Mutational analysis of a minibinder against ribosomal protein bS6

The target is the bacterial small ribosomal subunit protein bS6.

Target sequence: MQNSSYEVVFIVKPDAAEETLKGILQKVRDTIGGLKGEVAGADEWGKRQFAYLIRNYQDGYYFLVTFSGAPSVPKEVERTLRLNENVLRYQTVRIIREKSAAATRESQEVKSV

Starting binder sequence: QSEEEIEEENMERARELMEEMQEKAFELDEEGVYELMERISKEFPDESFFAKMFSERYIERYILERQ

Computed backbone of the complex, before any changes:
Amino acid sequence: MQNSSYEVVFIVKPDAAEETLKGILQKVRDTIGGLKGEVAGADEWGKRQFAYLIRNYQDGYYFLVTFSGAPSVPKEVERTLRLNENVLRYQTVRIIREKSAAATRESQEVKSV
Amino acid sequence: QSEEEIEEENMERARELMEEMQEKAFELDEEGVYELMERISKEFPDESFFAKMFSERYIERYILERQ
């Protein structure tokens, strides 16, 4: 069974307490690890306004988690997020084209010299 | 077809188009990325926030950082 890389973005209610935000993120990490996946990064992108109301909210906290694992991992992550009433929306995409980060960073560093 | 089945189908179809954005960005086709973003936003309004965010992310990652 081959592992793939994924990105999940989820949006949390703007009035959720900091402890709730940390708990949701930790649950996502635990879900990935429990299925033998690996978290590559977790970013808090802060509060962002919506183009229209989502469940009567004007904004929400955005989170990005990058991870790898078997196809069951993103499915279980989405189930975890779906069951949390503080999560307004979520979406997962598979990383189809690995960014050539090493080549890109080397090229940027060379050009800046 | 239940409302839940329609919602799940819409999420999956939008996800497929968002994944196509990656290919467009990798091919340096910025216009194609925006076209897919607009298509998702029109056909799947509940996914519009993600379409916009992933479009910006893919343009930054695959187009701007490579120039």
């Amino acid at each position: 069974m081959q592992n793939s890389s994924y990105e999940v973005v989820f949006i949390v209610k703007p009035d959720a307490a900091e402890e709730t935000l940390k708990g949701i993120l930790q649950k996502v990490r635990d879900t990935i690890g429990g299925l033998k996946g690996e978290v590559a990064g977790a970013d808090e992108w802060g509060k962002r306004q919506f183009a229209y109301l989502i469940r009567n909210y004007q904004d929400g906290y955005y989170f990005l988690v990058t991870f790898s694992g078997a196809p069951s991992v993103p499915k279980e992550v989405e189930r975890t997020l779906r069951l949390n009433e503080n999560v307004l929306r979520y979406q997962t995409v598979r990383i189809i084209r690995e960014k050539s980060a090493a080549a890109t960073r080397e090229s940027q560093e060379v050009k800046s010299v | 077809q239940s409302e839940e089945e329609i919602e799940e189908e819409n999420m999956e179809r939008a996800r497929e188009l968002m994944e196509e954005m990656q290919e467009k960005a990798f091919e340096l086709d910025e216009e194609g990325v925006y076209e897919l973003m607009e298509r998702i936003s029109k056909e799947f309004p509940d996914e519009s926030f993600f379409a916009k965010m992933f479009s910006e992310r893919y343009i930054e990652r695959y187009i701007l950082e490579r120039q």

All structures and effects described here are predictions from a model, and none has been tested by experiment.

1. P45F, in helix 3 of the binder, is predicted to destabilize the complex strongly relative to the starting design. The backbone of P45 hydrogen bonds to target Y52, whereas the mutant cannot be placed reliably on the target. Phenylalanine could make the same bond, so the rigid proline may matter for shaping the backbone.

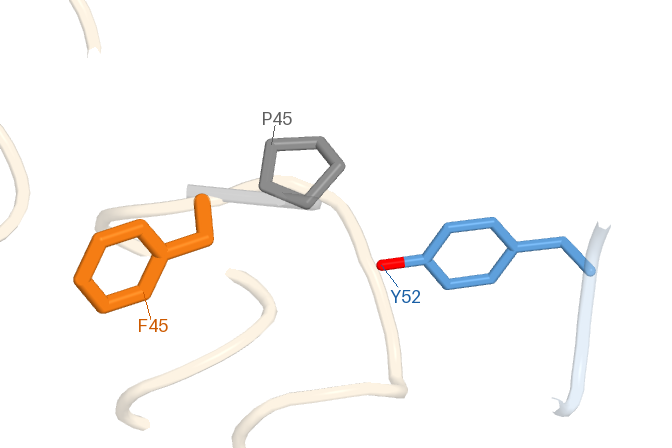
P45F beside target Y52, with the old side chain in gray, the new one in orange and target residues in blue. Each close-up shows one of several predicted models, with close polar atoms joined by dashes; the text goes by what most predictions agree on, which may be fewer bonds.

2. F26Q, in helix 1, is predicted to stabilize the complex and becomes the current lead. F26 lies against target R97, while Q26 hydrogen bonds to the backbone of target I96 and touches target E98. Binder R66 gains a salt bridge to E98, and binder Y62 stops resting against R97. This target loop seems to suit a partner that can bond to its backbone.

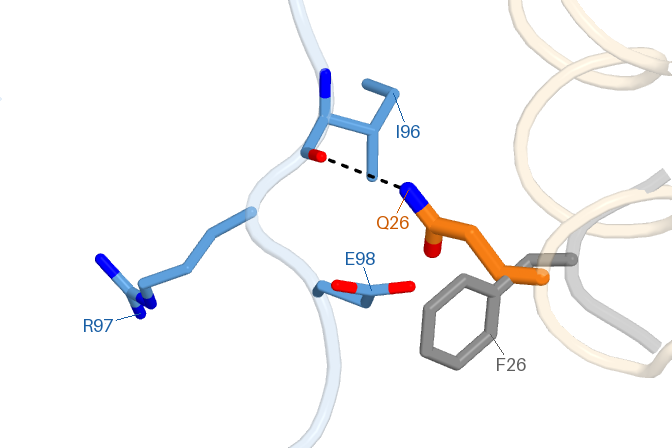
F26Q with target I96, R97 and E98.

3. E23K+F54M+R61N is predicted to destabilize the complex sharply compared with the current lead. The binder shifts: position 23 leaves target I96, position 54 exchanges target V93 for Q91, and the salt bridge from position 61 to target E7 becomes a hydrogen bond. Lost charge pairing and altered packing may both contribute.

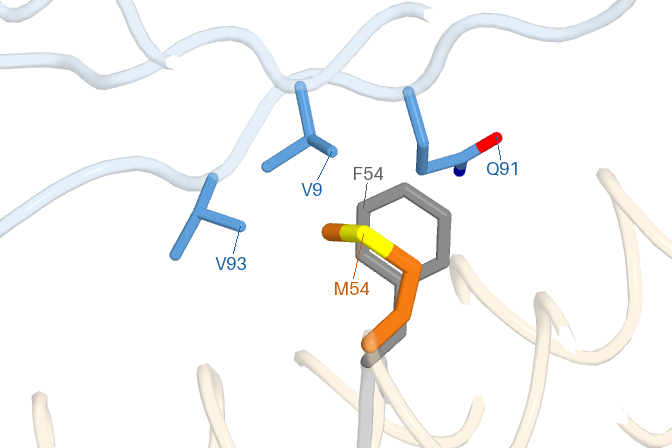
F54M with target V9, Q91 and V93, the old binder overlaid on the new pose.

4. With E19S+F54A+R66I, the prediction is a greatly destabilized complex. Serine loses the hydrogen bond from E19 to the backbone of target R94, alanine cannot reach target V9 and V93, and isoleucine cannot pair with target E98. Each mutation removes an interaction, so none can be singled out.

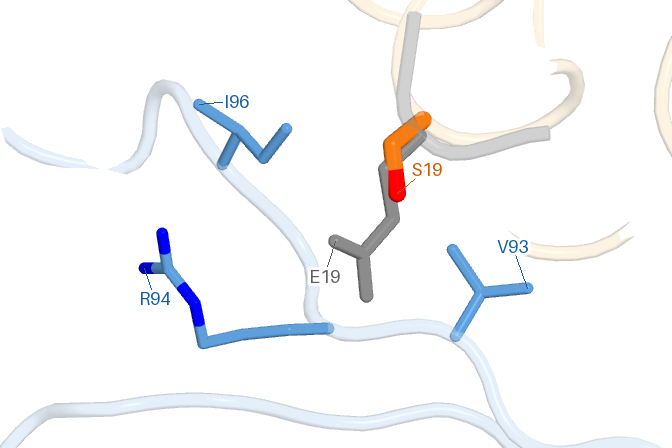
E19S with target V93, R94 and I96.

5. M11V+R15K+E47A is also predicted to destabilize the complex severely. V11 loses hold of target Y90 and Q91. K15 retains the salt bridge to target E78, but neither it nor A47 hydrogen bonds to target Q91. Keeping the charge pair appears insufficient when the bonds around Q91 disappear.

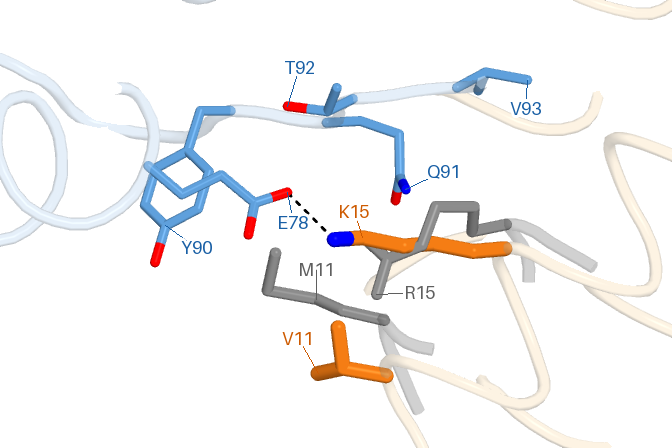
R15K and M11V with target E78, Y90, Q91, T92 and V93.

6. Strong destabilization is predicted for Q22G+F54N+R66G, which yields no dependable binding arrangement. In the current lead, Q22 bonds to the backbone of target R94 and I96, F54 covers target V9 and V93, and R66 pairs with target E98. Glycine offers no side chain and may loosen helix 1, while asparagine is probably a poor match for valines.

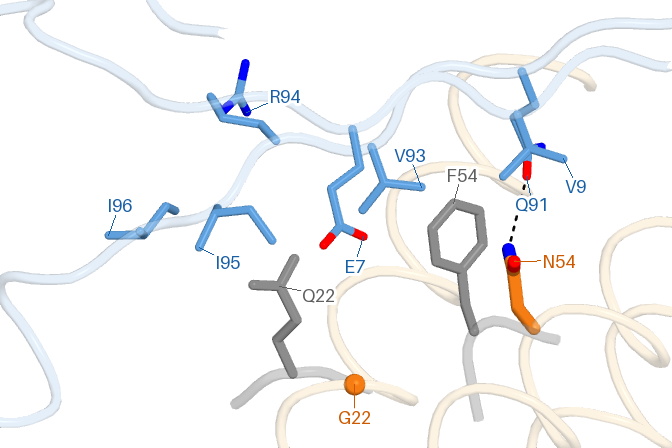
F54N and Q22G with target V9, V93, R94, I96 and their neighbors.

7. M18T+F50W+F54R is predicted to destabilize the complex. W50 keeps the partners of binder F50, and R54 trades target V9 for a salt bridge to target E7 and hydrogen bonds to target Q91. However, positions 11, 15 and 18 all lose contacts with Q91. The new polar bonds may come at the expense of helix 1.

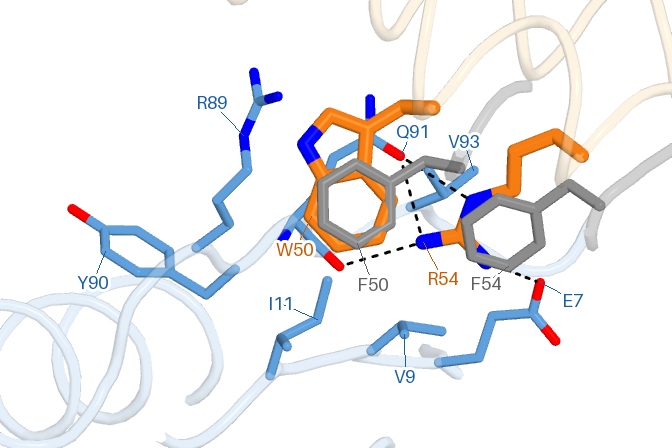
F50W and F54R with target E7, V9, I11, Q91, V93 and their neighbors.

8. E47F alone, in helix 3, is predicted to destabilize the complex. Phenylalanine rests against target Q91 but cannot replace the glutamate's hydrogen bond, and binder R15 loses its own bond to Q91. This suggests that E47 supports a polar network linking both helices to the target.

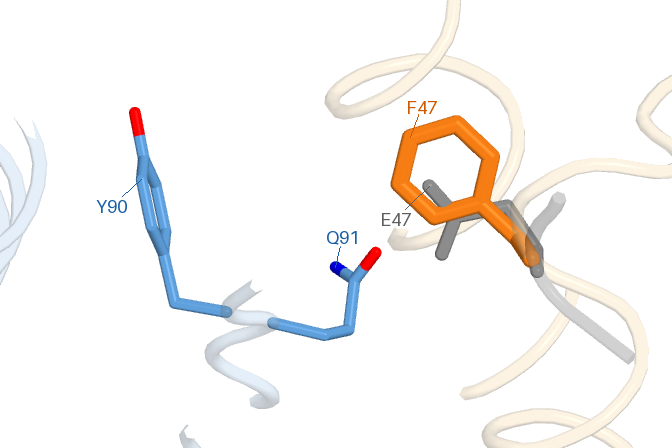
E47F with target Y90 and Q91.

9. M11R+M18L+E65P is predicted to stabilize the complex, and all three mutations carry forward. R11 preserves the contacts with target Y90 and Q91 and adds a salt bridge to target E78, although the like-charged binder E8 now lies near E78. L18 touches target Q91 and V93 as methionine does, and position 65 remains unengaged. The added bridge is a plausible cause, but is not tested alone.

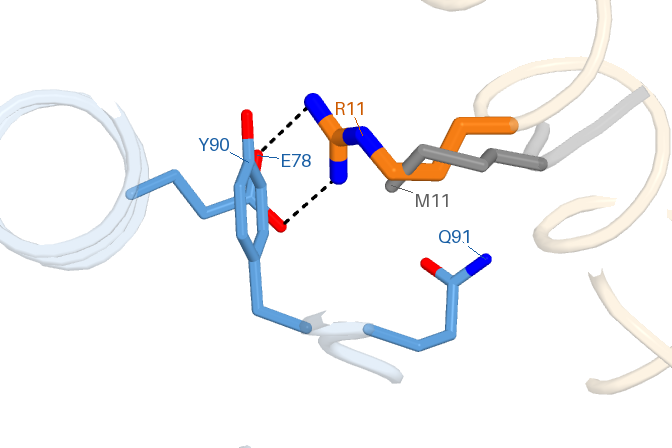
M11R with target E78, Y90 and Q91.

10. For Q26N+E47S+R57N, the model predicts a heavily destabilized complex. N26 still bonds to the backbone of target I96 but leaves target E98. S47 and binder R15 lose their bonds to target Q91, N57 forfeits the salt bridge to target E7, and the binder moves. The shorter side chains apparently lack the necessary reach.

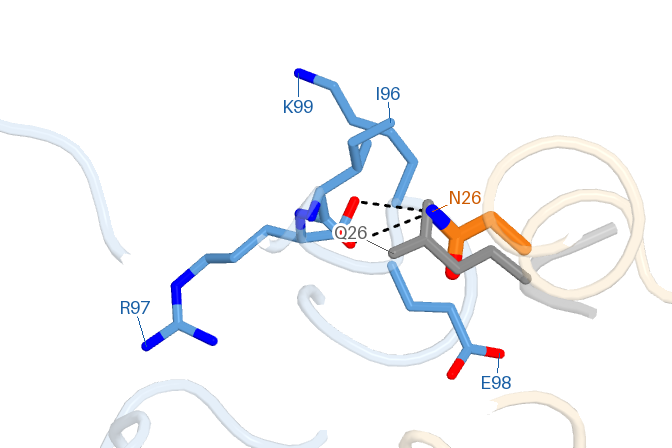
Q26N with target I96, R97, E98 and K99.

11. E19Q+Q22E+Y62F is predicted to destabilize the complex substantially. Positions 19 and 22 both lose hydrogen bonds to the backbone of target R94. F62 still touches target E98, but binder R66 no longer pairs with it. Glutamate cannot donate a hydrogen bond as glutamine can, which may explain the change at position 22.

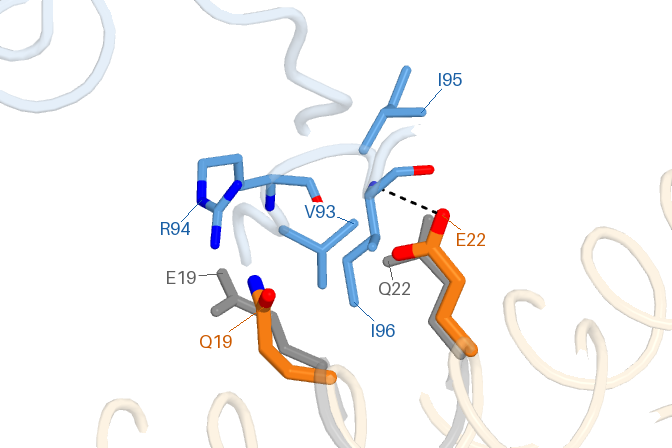
Q22E and E19Q with target V93, R94, I95 and I96.

12. E19L+F49I+M53V is predicted to stabilize the complex and takes over as the current lead. L19 replaces a hydrogen bond to the target backbone with packing against target V93, R94 and I96. I49 keeps target F50 and exchanges target I54 for I11 and Y62, while V53 adds target Y62 to V9 and W45. Binder F54 and R57 also gain contacts. Together, these aliphatic side chains seem to fit the target's nonpolar surface more closely.

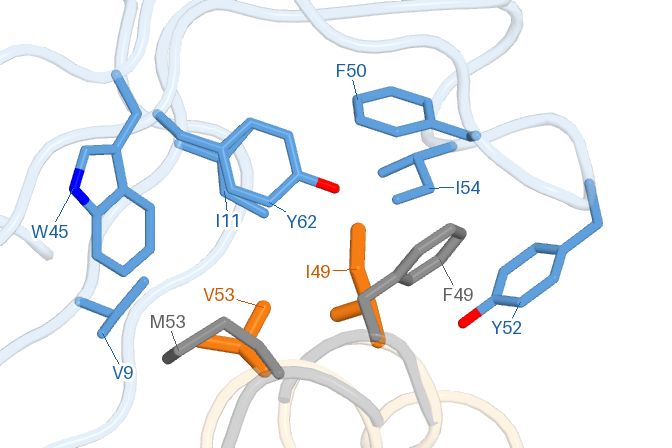
F49I and M53V with target V9, I11, W45, F50, Y62 and their neighbors.

13. E4V+R15F+Y58R is predicted to destabilize the complex profoundly, leaving its geometry uncertain. Binder E4 and Y58 only graze the target, whereas R15 pairs with target E78 and hydrogen bonds to target Q91 and the T92 backbone. Phenylalanine can do none of this, making R15F the likeliest, though unproven, cause.

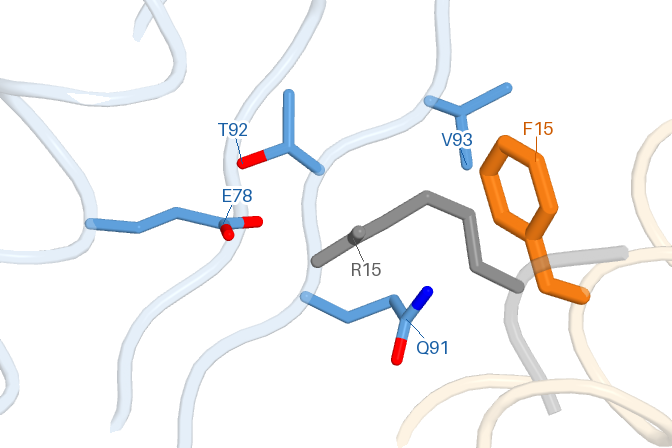
R15F with target E78, Q91, T92 and V93.

14. L19E+I49F+K52Y, which restores two starting residues, is predicted to destabilize the complex. E19 keeps only target I96, F49 keeps only target F50, and the binder's new Y52 makes no lasting contact. Binder R11 also loses a bond to the backbone of target Y90. The result suggests that L19, I49 or both contribute to the gain in mutant 12.

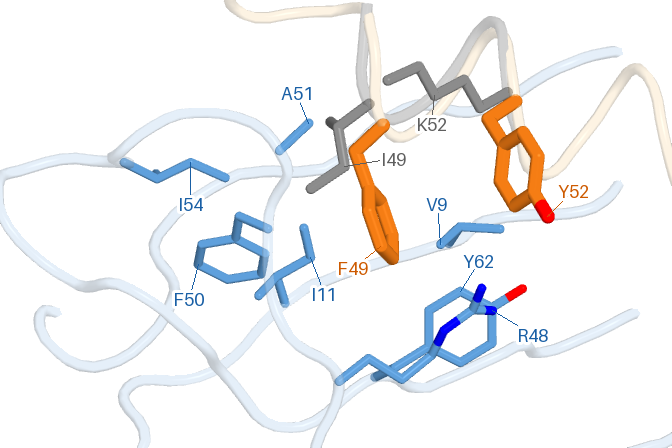
I49F and K52Y with target I11, F50, A51, Y62 and their neighbors.

15. A large destabilization is predicted for R11Q+L19F+F50Y. Q11 loses the hydrogen bond to the side chain of target Y90, while F19 keeps the leucine's partners. Binder Y50 retains target Y90 and Q91 but leaves target V9, I11 and R89. Its hydroxyl may be poorly tolerated in this largely nonpolar site, although the mutations are not separated.

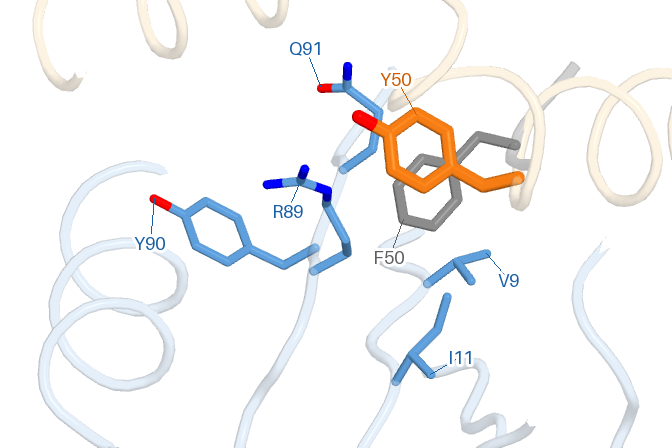
F50Y with target V9, I11, R89, Y90 and Q91.

16. R15T+Q22V+Y62R is predicted to destabilize the complex drastically. T15 merely brushes target Q91, V22 touches target V93 instead of bonding to the target backbone, and R62 disengages from target E98. The binder shifts, and its Q26 picks up the backbone of target R94, apparently without compensating for the lost polar anchors.

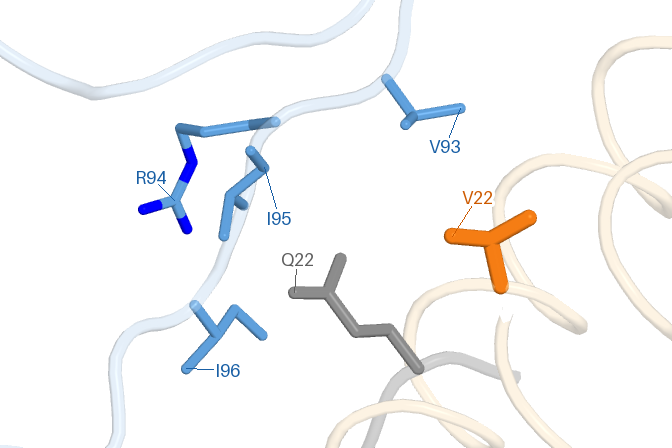
Q22V with target V93, R94, I95 and I96.

17. I49V is predicted to leave the stability of the complex essentially unchanged, and the current lead keeps isoleucine. Valine retains target I11 but loses target F50 and Y62. Those lost contacts therefore seem dispensable, and reaching I11, which F49 does not do, may matter more.

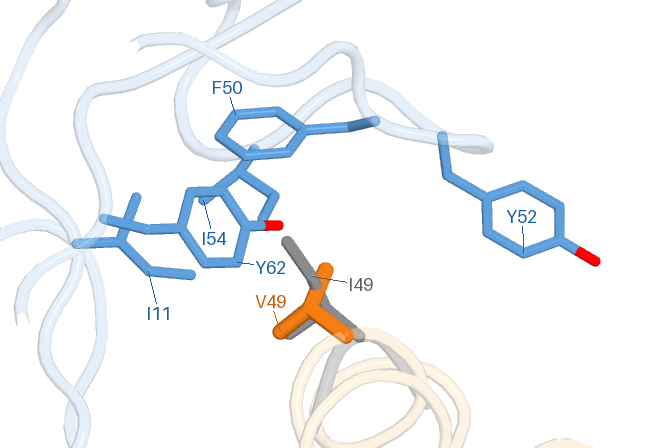
I49V with target I11, F50, Y52, I54 and Y62.

18. E4K+R11P+Y58F is predicted to destabilize the complex greatly. Positions 4 and 58 are marginal to the interface, but P11 loses the arginine's contacts with target Y90 and Q91. The binder shifts, and its L19 leaves target V93 and R94. Proline probably also distorts helix 1.

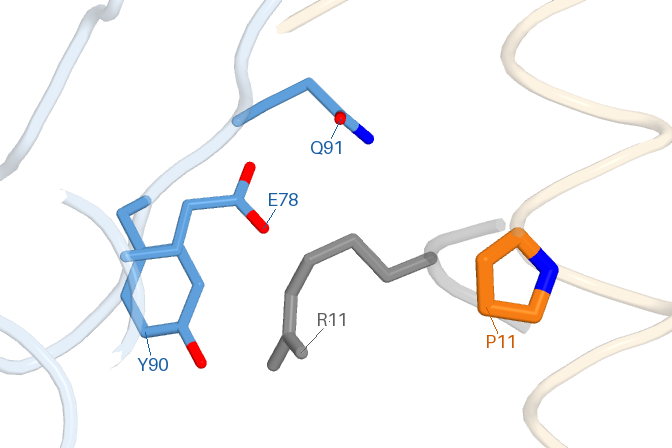
R11P with target E78, Y90 and Q91.

The best design is mutant 12, which carries M11R+M18L+E19L+F26Q+F49I+M53V+E65P and is predicted to form a far more stable complex than the starting binder. Its interface is modelled with confidence. Binder R11 here hydrogen bonds to target Y90, and the salt bridge to target E78 seen in mutant 9 is absent.

Final binder sequence: QSEEEIEEENRERARELLLEMQEKAQELDEEGVYELMERISKEFPDESIFAKVFSERYIERYILPRQ

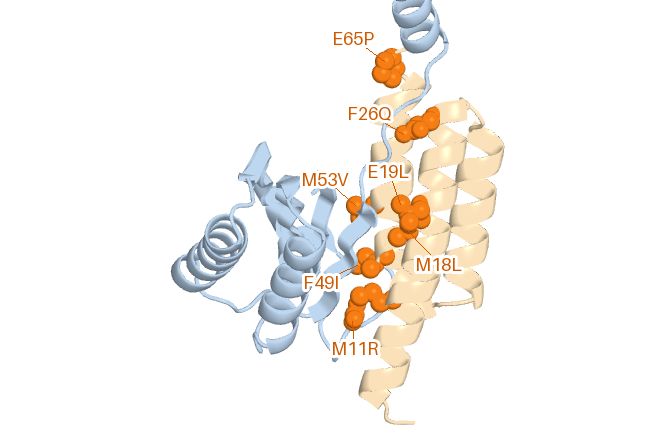
The whole final complex, with the target in pale blue, the binder in pale orange and side chains that differ from the start as orange spheres.

The predictions favor a nonpolar center surrounded by long polar side chains, though most positions are tested only in combination. At the center, binder F50 and F54 cover target V9, I11 and V93, supported by leucines at 18 and 19, isoleucine or valine at 49, and valine at 53. Around it, the favored binder keeps R11 against target Y90, R15 and E47 bonded to target Q91, and Q22 and Q26 bonded to the backbone of target R94 and I96. Its R15, R57 and R61, and R66 pair with target E78, E7 and E98, respectively, and P45 stays beside target Y52. The predictions argue against replacing P45 or E47 with phenylalanine and, less directly, against shortening the polar anchors, making position 54 small or polar, adding a hydroxyl at 50, or placing glycine or proline within helix 1.